Scientist: How does a binder grip a surface crowded with negative charge? This site on TsaE, a tRNA threonylcarbamoyladenosine biosynthesis protein from Tepidicaulis, is rich in glutamate and aspartate, whose carboxylates are costly to take out of water. The binder is a 74-residue minibinder.

The target sequence is: MMDEQVILPDMTGAYEAVLPDEAATRALGRALAGLVEPGDLIALWGDLGMGKSVLARALIQEAQRLAGGQVEDVPSPTFTLVQTYEAGGLSLAHFDLYRIGAPEEIYELGLDEALETGAALIEWPGRLEDLLPEERLDILIEERDKERAARLKGPARLIEGVRAALRQKRPAGEK

The starting binder is: MTAMERVRQHFADLFRQARQEYRQAMEEAGGEEDAEEVRRRFRARFKALHRRANEARRRLRRELAALGLSERDQ

Computed backbone of the complex, before any changes:
Amino acid sequence: MMDEQVILPDMTGAYEAVLPDEAATRALGRALAGLVEPGDLIALWGDLGMGKSVLARALIQEAQRLAGGQVEDVPSPTFTLVQTYEAGGLSLAHFDLYRIGAPEEIYELGLDEALETGAALIEWPGRLEDLLPEERLDILIEERDKERAARLKGPARLIEGVRAALRQKRPAGEK
Amino acid sequence: MTAMERVRQHFADLFRQARQEYRQAMEEAGGEEDAEEVRRRFRARFKALHRRANEARRRLRRELAALGLSERDQ
């Protein structure tokens, strides 16, 4: 019953960030860590091995570091489908829906509850079909001509915050 | 507990209740046709709760802003 469904979100007008190496993927995650608030949903799109888990781990670990607490290991929850982390007063729920049986199983995993108390990161969001919340940040990680890039589309607050954070970390004249 | 935290907790409780009722309805479904009707009914219910939660938070933010308060100043 694990049919592949490749229906990507409309990324027209998305902000694009080049990811030349894994460190760049982690930097994107760290930039988001300073921006997420309760109610934010980050949908991570991309094929296996494109860095979705790297981004999610970097985001959660940086959020915990910023809060001053213990920084945990963050493996993708391939068997449990969800794992929750605390970063100070912010709860972060990490979903990996690759093995989800039906989209409605998301009700039992508690996504909507998680969004009231914190933010959620979802790997394999296409498994939810039309149950994927419309208000979200979509991040599509893909490779073009040996160069990986992320395309981001969603709330202006998150897009502008990421743009600002990444611009401040780049040397002048870099392209 | 701030006013925004009360709104969020209220909807977290409503989502938890809906989740529990979904689980029970699915356990009681007598076949795939019944299960599909349960899924359809709860899809609408969860979508409506999500819309209500978003509107409640937006309304509260507007009310606090009109009073010169932030959601953290309470």

Colleague: All structures and binding effects here come from prediction, not laboratory measurement. The target presents E104, Y107, E108, D112, E113 and E116 on helices, with D130 and L131 in a loop. Two binder helices lie against them.

Scientist: What does F15K do to the starting binder?

Colleague: It is expected to hurt badly. F15, on the first helix, rests against the target's D112, E113 and E116, while the lysine candidate has no reliable placement. A positive charge looks suitable here, but broad nonpolar contact with those side chains may matter more.

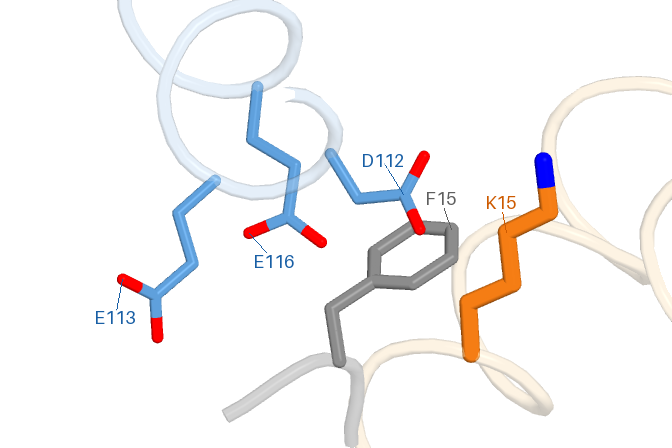
F15K beside the target's D112, E113 and E116, with the old side chain gray, the new one orange and target residues blue. Only one of the repeated predictions is pictured each time, with dashes for its possible hydrogen bonds; the text follows the consensus of the predictions, so the two can differ.

Scientist: And R57S, on the second helix?

Colleague: The modelled interaction gets much weaker. R57 forms a salt bridge with the target's E116, and with serine the binding arrangement becomes uncertain. Serine probably lacks both the reach and the charge to substitute.

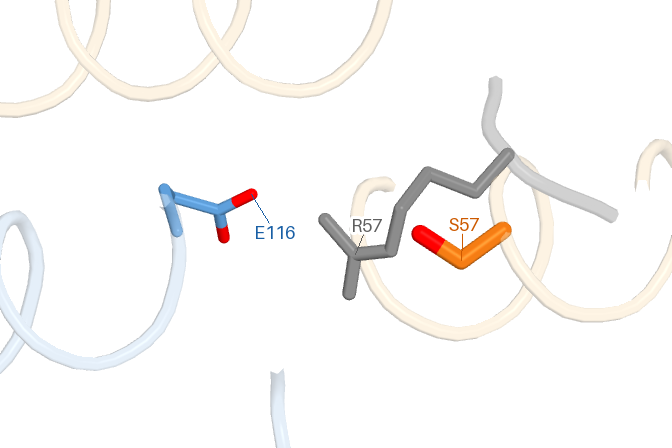
R57S near the target's E116.

Scientist: How does F15N fare?

Colleague: The calculation strongly disfavors it and finds no dependable complex. Asparagine can donate hydrogen bonds, but being small and polar, it presumably cannot cover the target's D112, E113 and E116 as phenylalanine does.

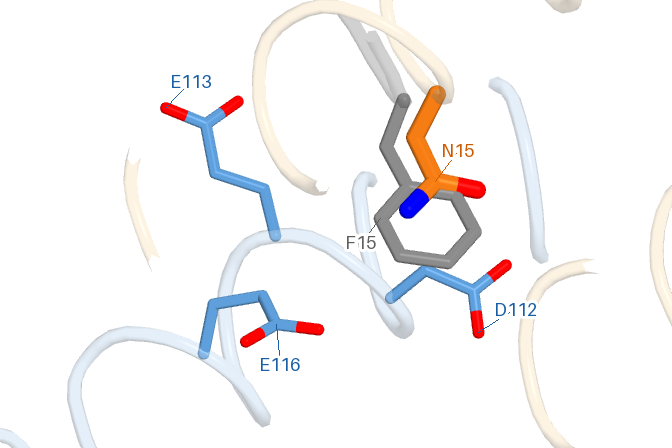
F15N with the target's D112, E113 and E116.

Scientist: What about R57Q?

Colleague: It is predicted to be highly deleterious, leaving the binder's position unresolved. Glutamine is longer than serine but still neutral, which suggests that polarity cannot replace the charge pairing with the target's E116.

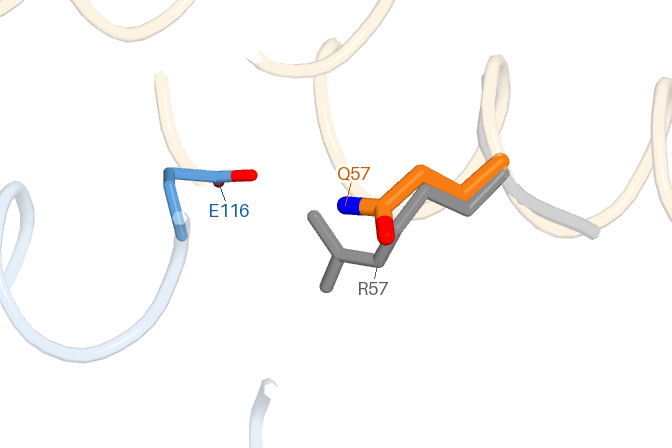
R57Q laid onto the earlier design's pose, near the target's E116.

Scientist: Suppose F42R, F46E and N54Q come together.

Colleague: That is expected to hurt a great deal. On the second helix, F46 lies against the target's Y107, F42 grazes it, and N54 just reaches the target's E135. The candidate has no trustworthy placement. Exchanging a ring for an acid near this acidic surface is a plausible cause, but the replacements cannot be separated.

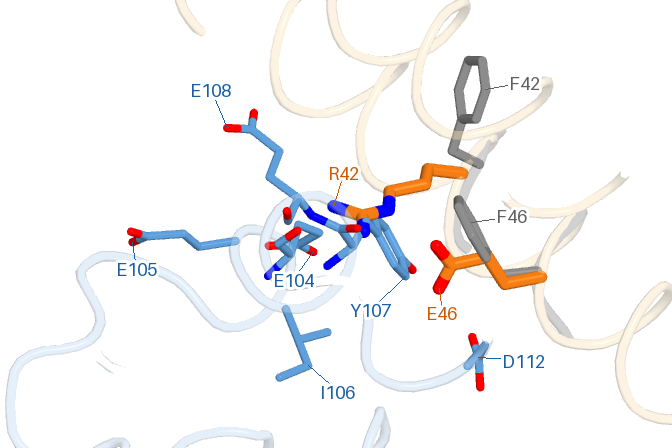
F42R and F46E laid onto the earlier design's pose, with target residues including Y107, E108 and D112.

Scientist: What happens with R43N?

Colleague: The modelled interaction weakens sharply, and no clear arrangement emerges. R43, on the second helix, forms salt bridges with the target's E104 and D130 and leans on its L131. A short, neutral amide probably supplies neither the charge nor the nonpolar stem for that job.

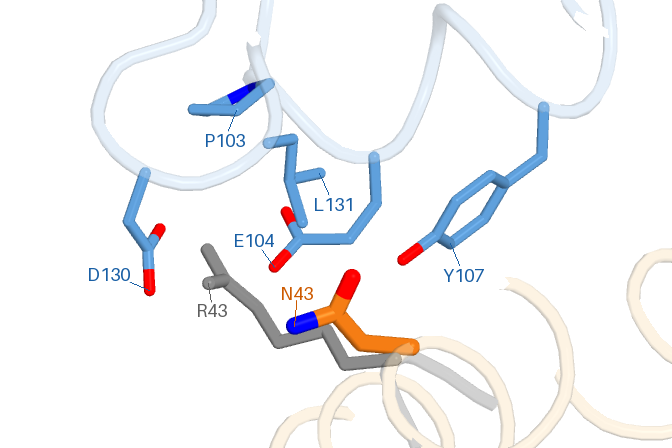
R43N laid onto the earlier design's pose, near the target's E104, D130 and L131.

Scientist: And F15K with R43Y and N54H?

Colleague: This candidate is heavily disfavored by the calculation. It gives up the ring over the target's D112, E113 and E116 and the charge beside E104 and D130, and its placement is unreliable. F15K alone already has that effect, so little can be learned about the other two.

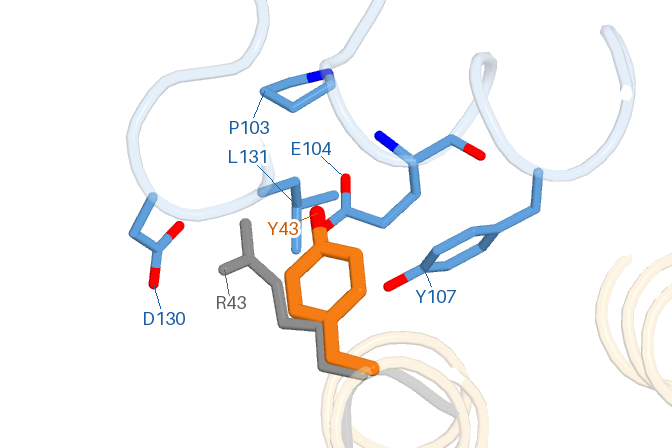
R43Y laid onto the earlier design's pose, near the target's E104, D130 and L131.

Scientist: How about R57W?

Colleague: A large loss of binding is predicted, with no settled complex. Tryptophan offers plenty of surface but no salt bridge to the target's E116. With serine and glutamine, that makes the missing positive charge the likeliest common cause.

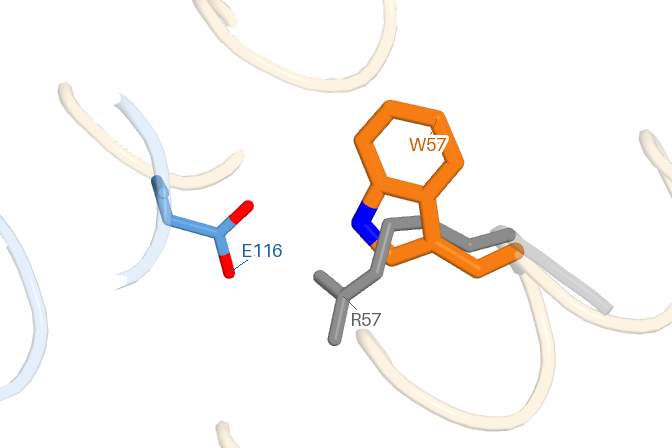
R57W laid onto the earlier design's pose, beside the target's E116.

Scientist: What do F15L, F42A and R57Q do together?

Colleague: They are expected to hurt severely. They shrink the side chains facing the target's D112, E113, E116 and Y107, and remove the charge paired with E116. The binder's position becomes uncertain, but R57Q does that alone, so neither F15L nor F42A can be judged.

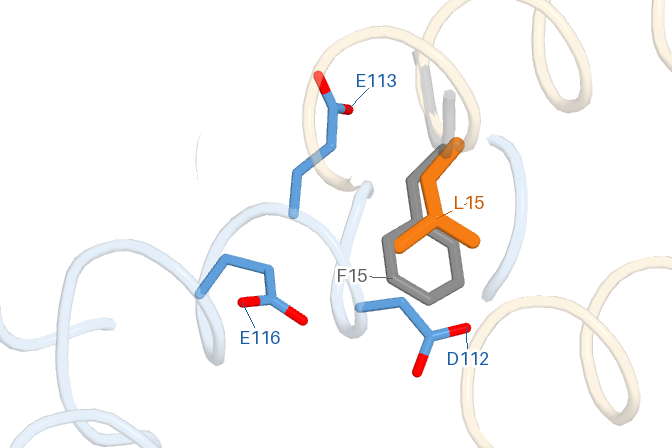
F15L laid onto the earlier design's pose, with the target's D112, E113 and E116.

Scientist: And the combination F15Y, R39K and F42Y?

Colleague: The modelled interaction gets far weaker. Originally F15 covers the target's D112, E113 and E116, R39 on the second helix touches E104, and F42 brushes Y107. The replacements look conservative, yet no credible arrangement results, and the contacts do not reveal why.

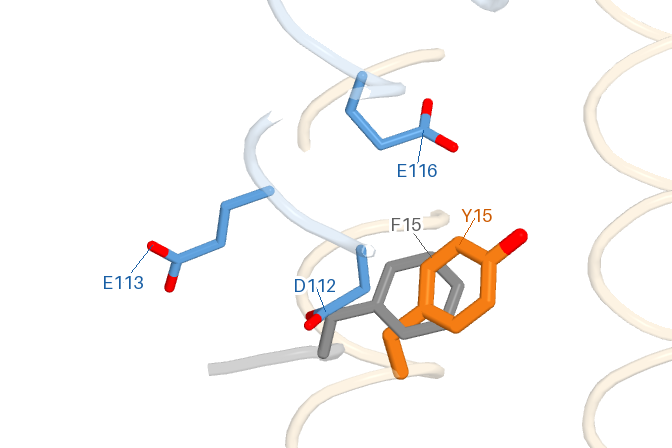
F15Y beside the target's D112, E113 and E116.

Scientist: What about F11Y, R16K and R39Y?

Colleague: That set is predicted to be very deleterious. On the first helix, F11 meets the target's E116 and R16 pairs with its E113, while R39 lies against its E104. The candidate cannot be placed with confidence, and no single replacement can be blamed.

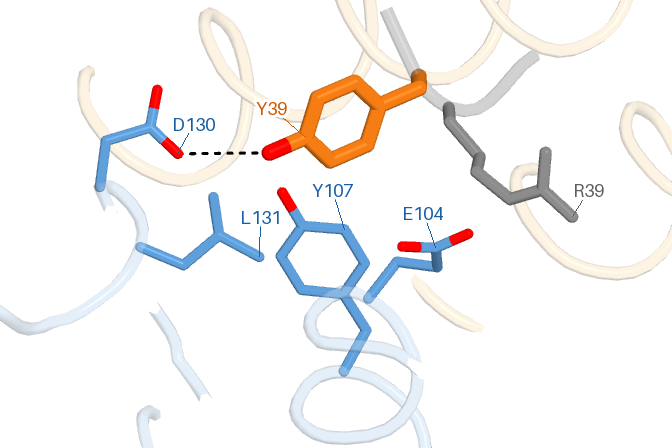
R39Y near the target's E104, Y107, D130 and L131.

Scientist: What does Y22M do?

Colleague: It is expected to help, and becomes the best design so far. Y22, on the first helix, contacts the target's Y107 and E108. Methionine keeps those and also reaches E104, perhaps because a flexible nonpolar chain fits more closely than a rigid ring. Elsewhere, the binder's R23 gains a hydrogen bond to the target's E108 backbone, R43 meets the target's Y107, and R72 pairs with the target's E37.

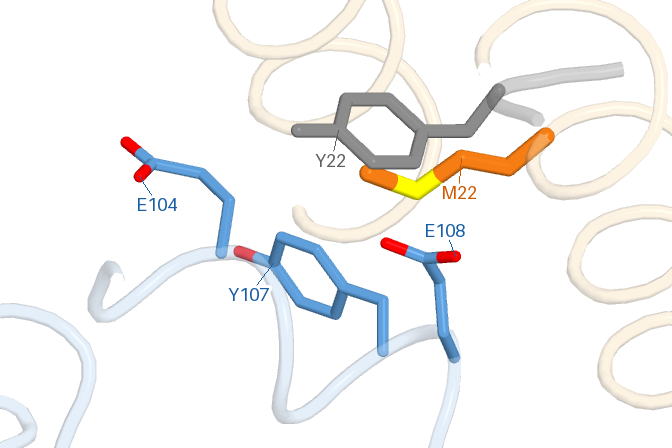
Y22M with the target's E104, Y107 and E108.

Scientist: With M22 in place, what about H50L?

Colleague: The calculation disfavors it by a wide margin. H50, on the second helix, only skims the target's D112. Leucine instead meets the target's L131 and P133, and the binder shifts. New contacts form, including a salt bridge from R16 to the target's E116, but R8 and F11 lose their interactions with E116, and F15 leaves the target's E113. The new nonpolar contact may draw the binder away from a better fit.

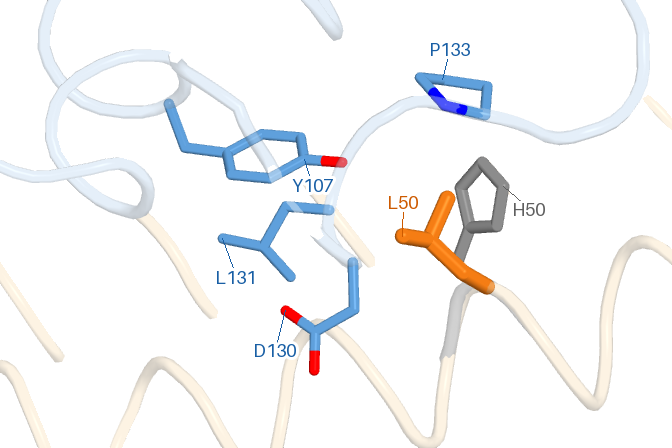
H50L with the old binder laid onto the new pose, near the target's Y107, D130, L131 and P133.

Scientist: And M22K?

Colleague: It is expected to hurt greatly. Methionine's fit against the target's E104, Y107 and E108 gives way to an uncertain placement. Despite the neighbouring acids, this spot seems to prefer an uncharged side chain, possibly because lysine is costly to bury.

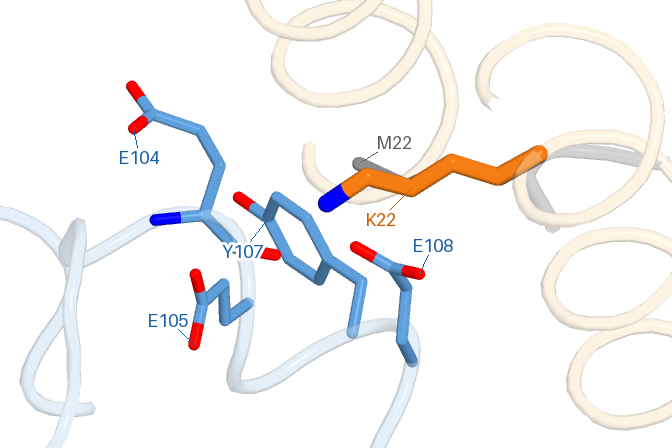
M22K laid onto the earlier design's pose, near the target's E104, Y107 and E108.

Scientist: How does L67R fare?

Colleague: It is predicted to be neutral and is not kept. Neither leucine nor arginine at this second-helix position makes lasting contact with the target, so the added charge apparently has no partner.

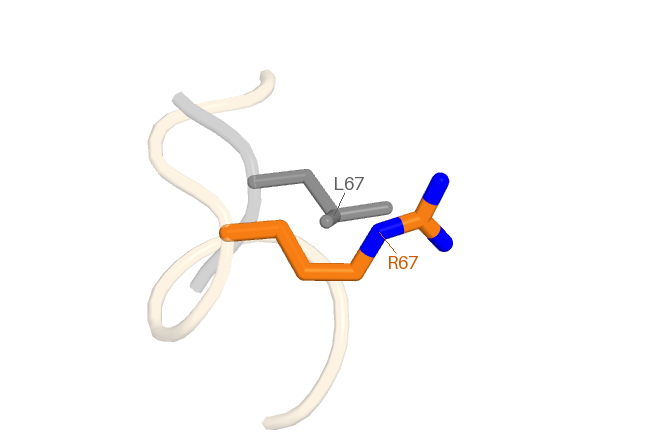
L67R, with no target residue close enough to be drawn.

Scientist: What about F15Y, F42A and N54E together?

Colleague: The modelled interaction gets stronger, and all three join Y22M in the best design so far. Y15 keeps phenylalanine's contacts with the target's D112, E113 and E116. A42 sits against the target's Y107, which F42 only grazed, while R43 loses touch with it. The smaller side chain may allow a closer approach. Position 54 goes from no steady contact to a glutamate near the target's E135, an apparent repulsion. No replacement can take sole credit, though F15Y's earlier showing evidently depends on context.

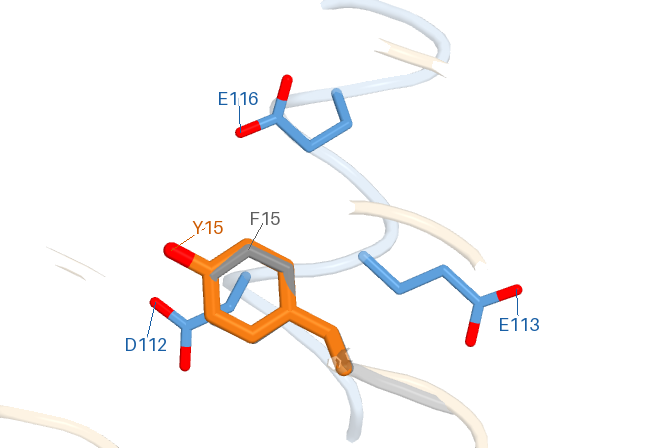
F15Y against the target's D112, E113 and E116.

Scientist: From there, what do Y15L, R16Y and R43K do?

Colleague: Predicted binding is about unchanged, so they are not carried forward. L15 retains the target's D112 and E113 but loses E116. Y16 touches the target's E113 without the salt bridge. K43 keeps the target's D130 and L131, losing E104 and gaining Y107. Gains elsewhere, such as a hydrogen bond from R8 to the target's L115 backbone, may offset losses such as H50's hydrogen bond to the target's D112.

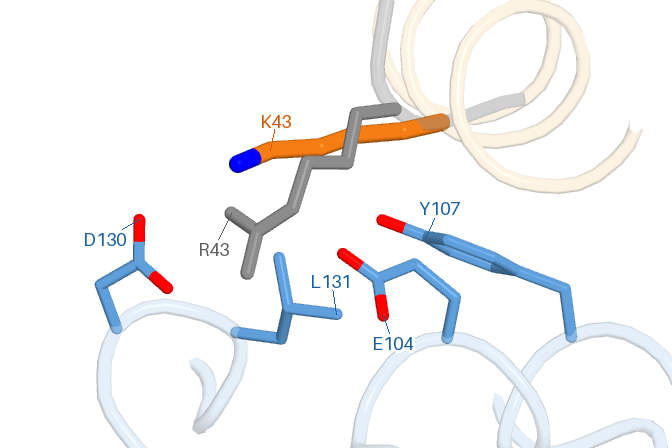
R43K with the target's E104, Y107, D130 and L131.

Scientist: And R19A?

Colleague: It is predicted to be beneficial and is kept. R19, on the first helix, lies against the target's E108 and G110 and forms a salt bridge with E113. Alanine makes only faint contact with the target's Y107 and E108. The contacts do not explain the gain. Perhaps arginine crowds the interface, and R16 already supplies a partner for E113.

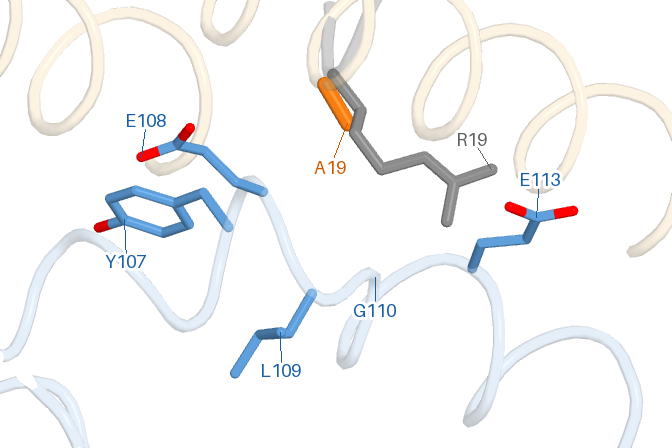
R19A near the target's Y107, E108, G110 and E113.

Scientist: Which design comes out best overall?

Colleague: The one carrying F15Y, R19A, Y22M, F42A and N54E. Its interface is confidently modelled, and it is predicted to bind far better than the start.

Its sequence is: MTAMERVRQHFADLYRQAAQEMRQAMEEAGGEEDAEEVRRRARARFKALHRRAEEARRRLRRELAALGLSERDQ

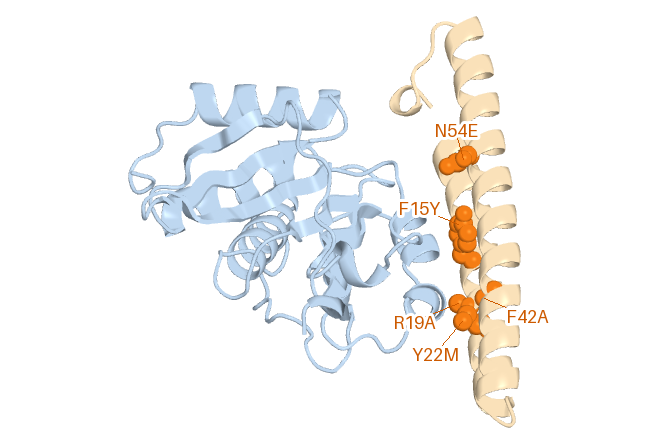
The final complex, with the target pale blue, the binder pale orange and side chains that differ from the start as orange spheres.

Scientist: So what does this target want from a binder?

Colleague: The predictions favor well-placed positive charges around largely nonpolar contacts. The clearest charges are R57, paired with the target's E116, and R43, paired with its E104 and D130. Lysine at 43 is tolerated in one combination. The binder's R8 and R16 also pair with the target's E116 and E113, though neither is tested alone.

Position 15 suits a sizeable, mostly nonpolar side chain over the target's D112, E113 and E116: phenylalanine or tyrosine, with leucine tolerated in combination. Methionine is preferred at 22, against the target's E104, Y107 and E108. The binder's F46 and A42 also meet Y107, and alanine is favored over arginine at 19.

The calculations argue against lysine at 15 or 22, asparagine at 15 or 43, neutral replacements at 57, and leucine at 50. Even on this acidic surface, positive charge is expected to help only where it fits and has a partner.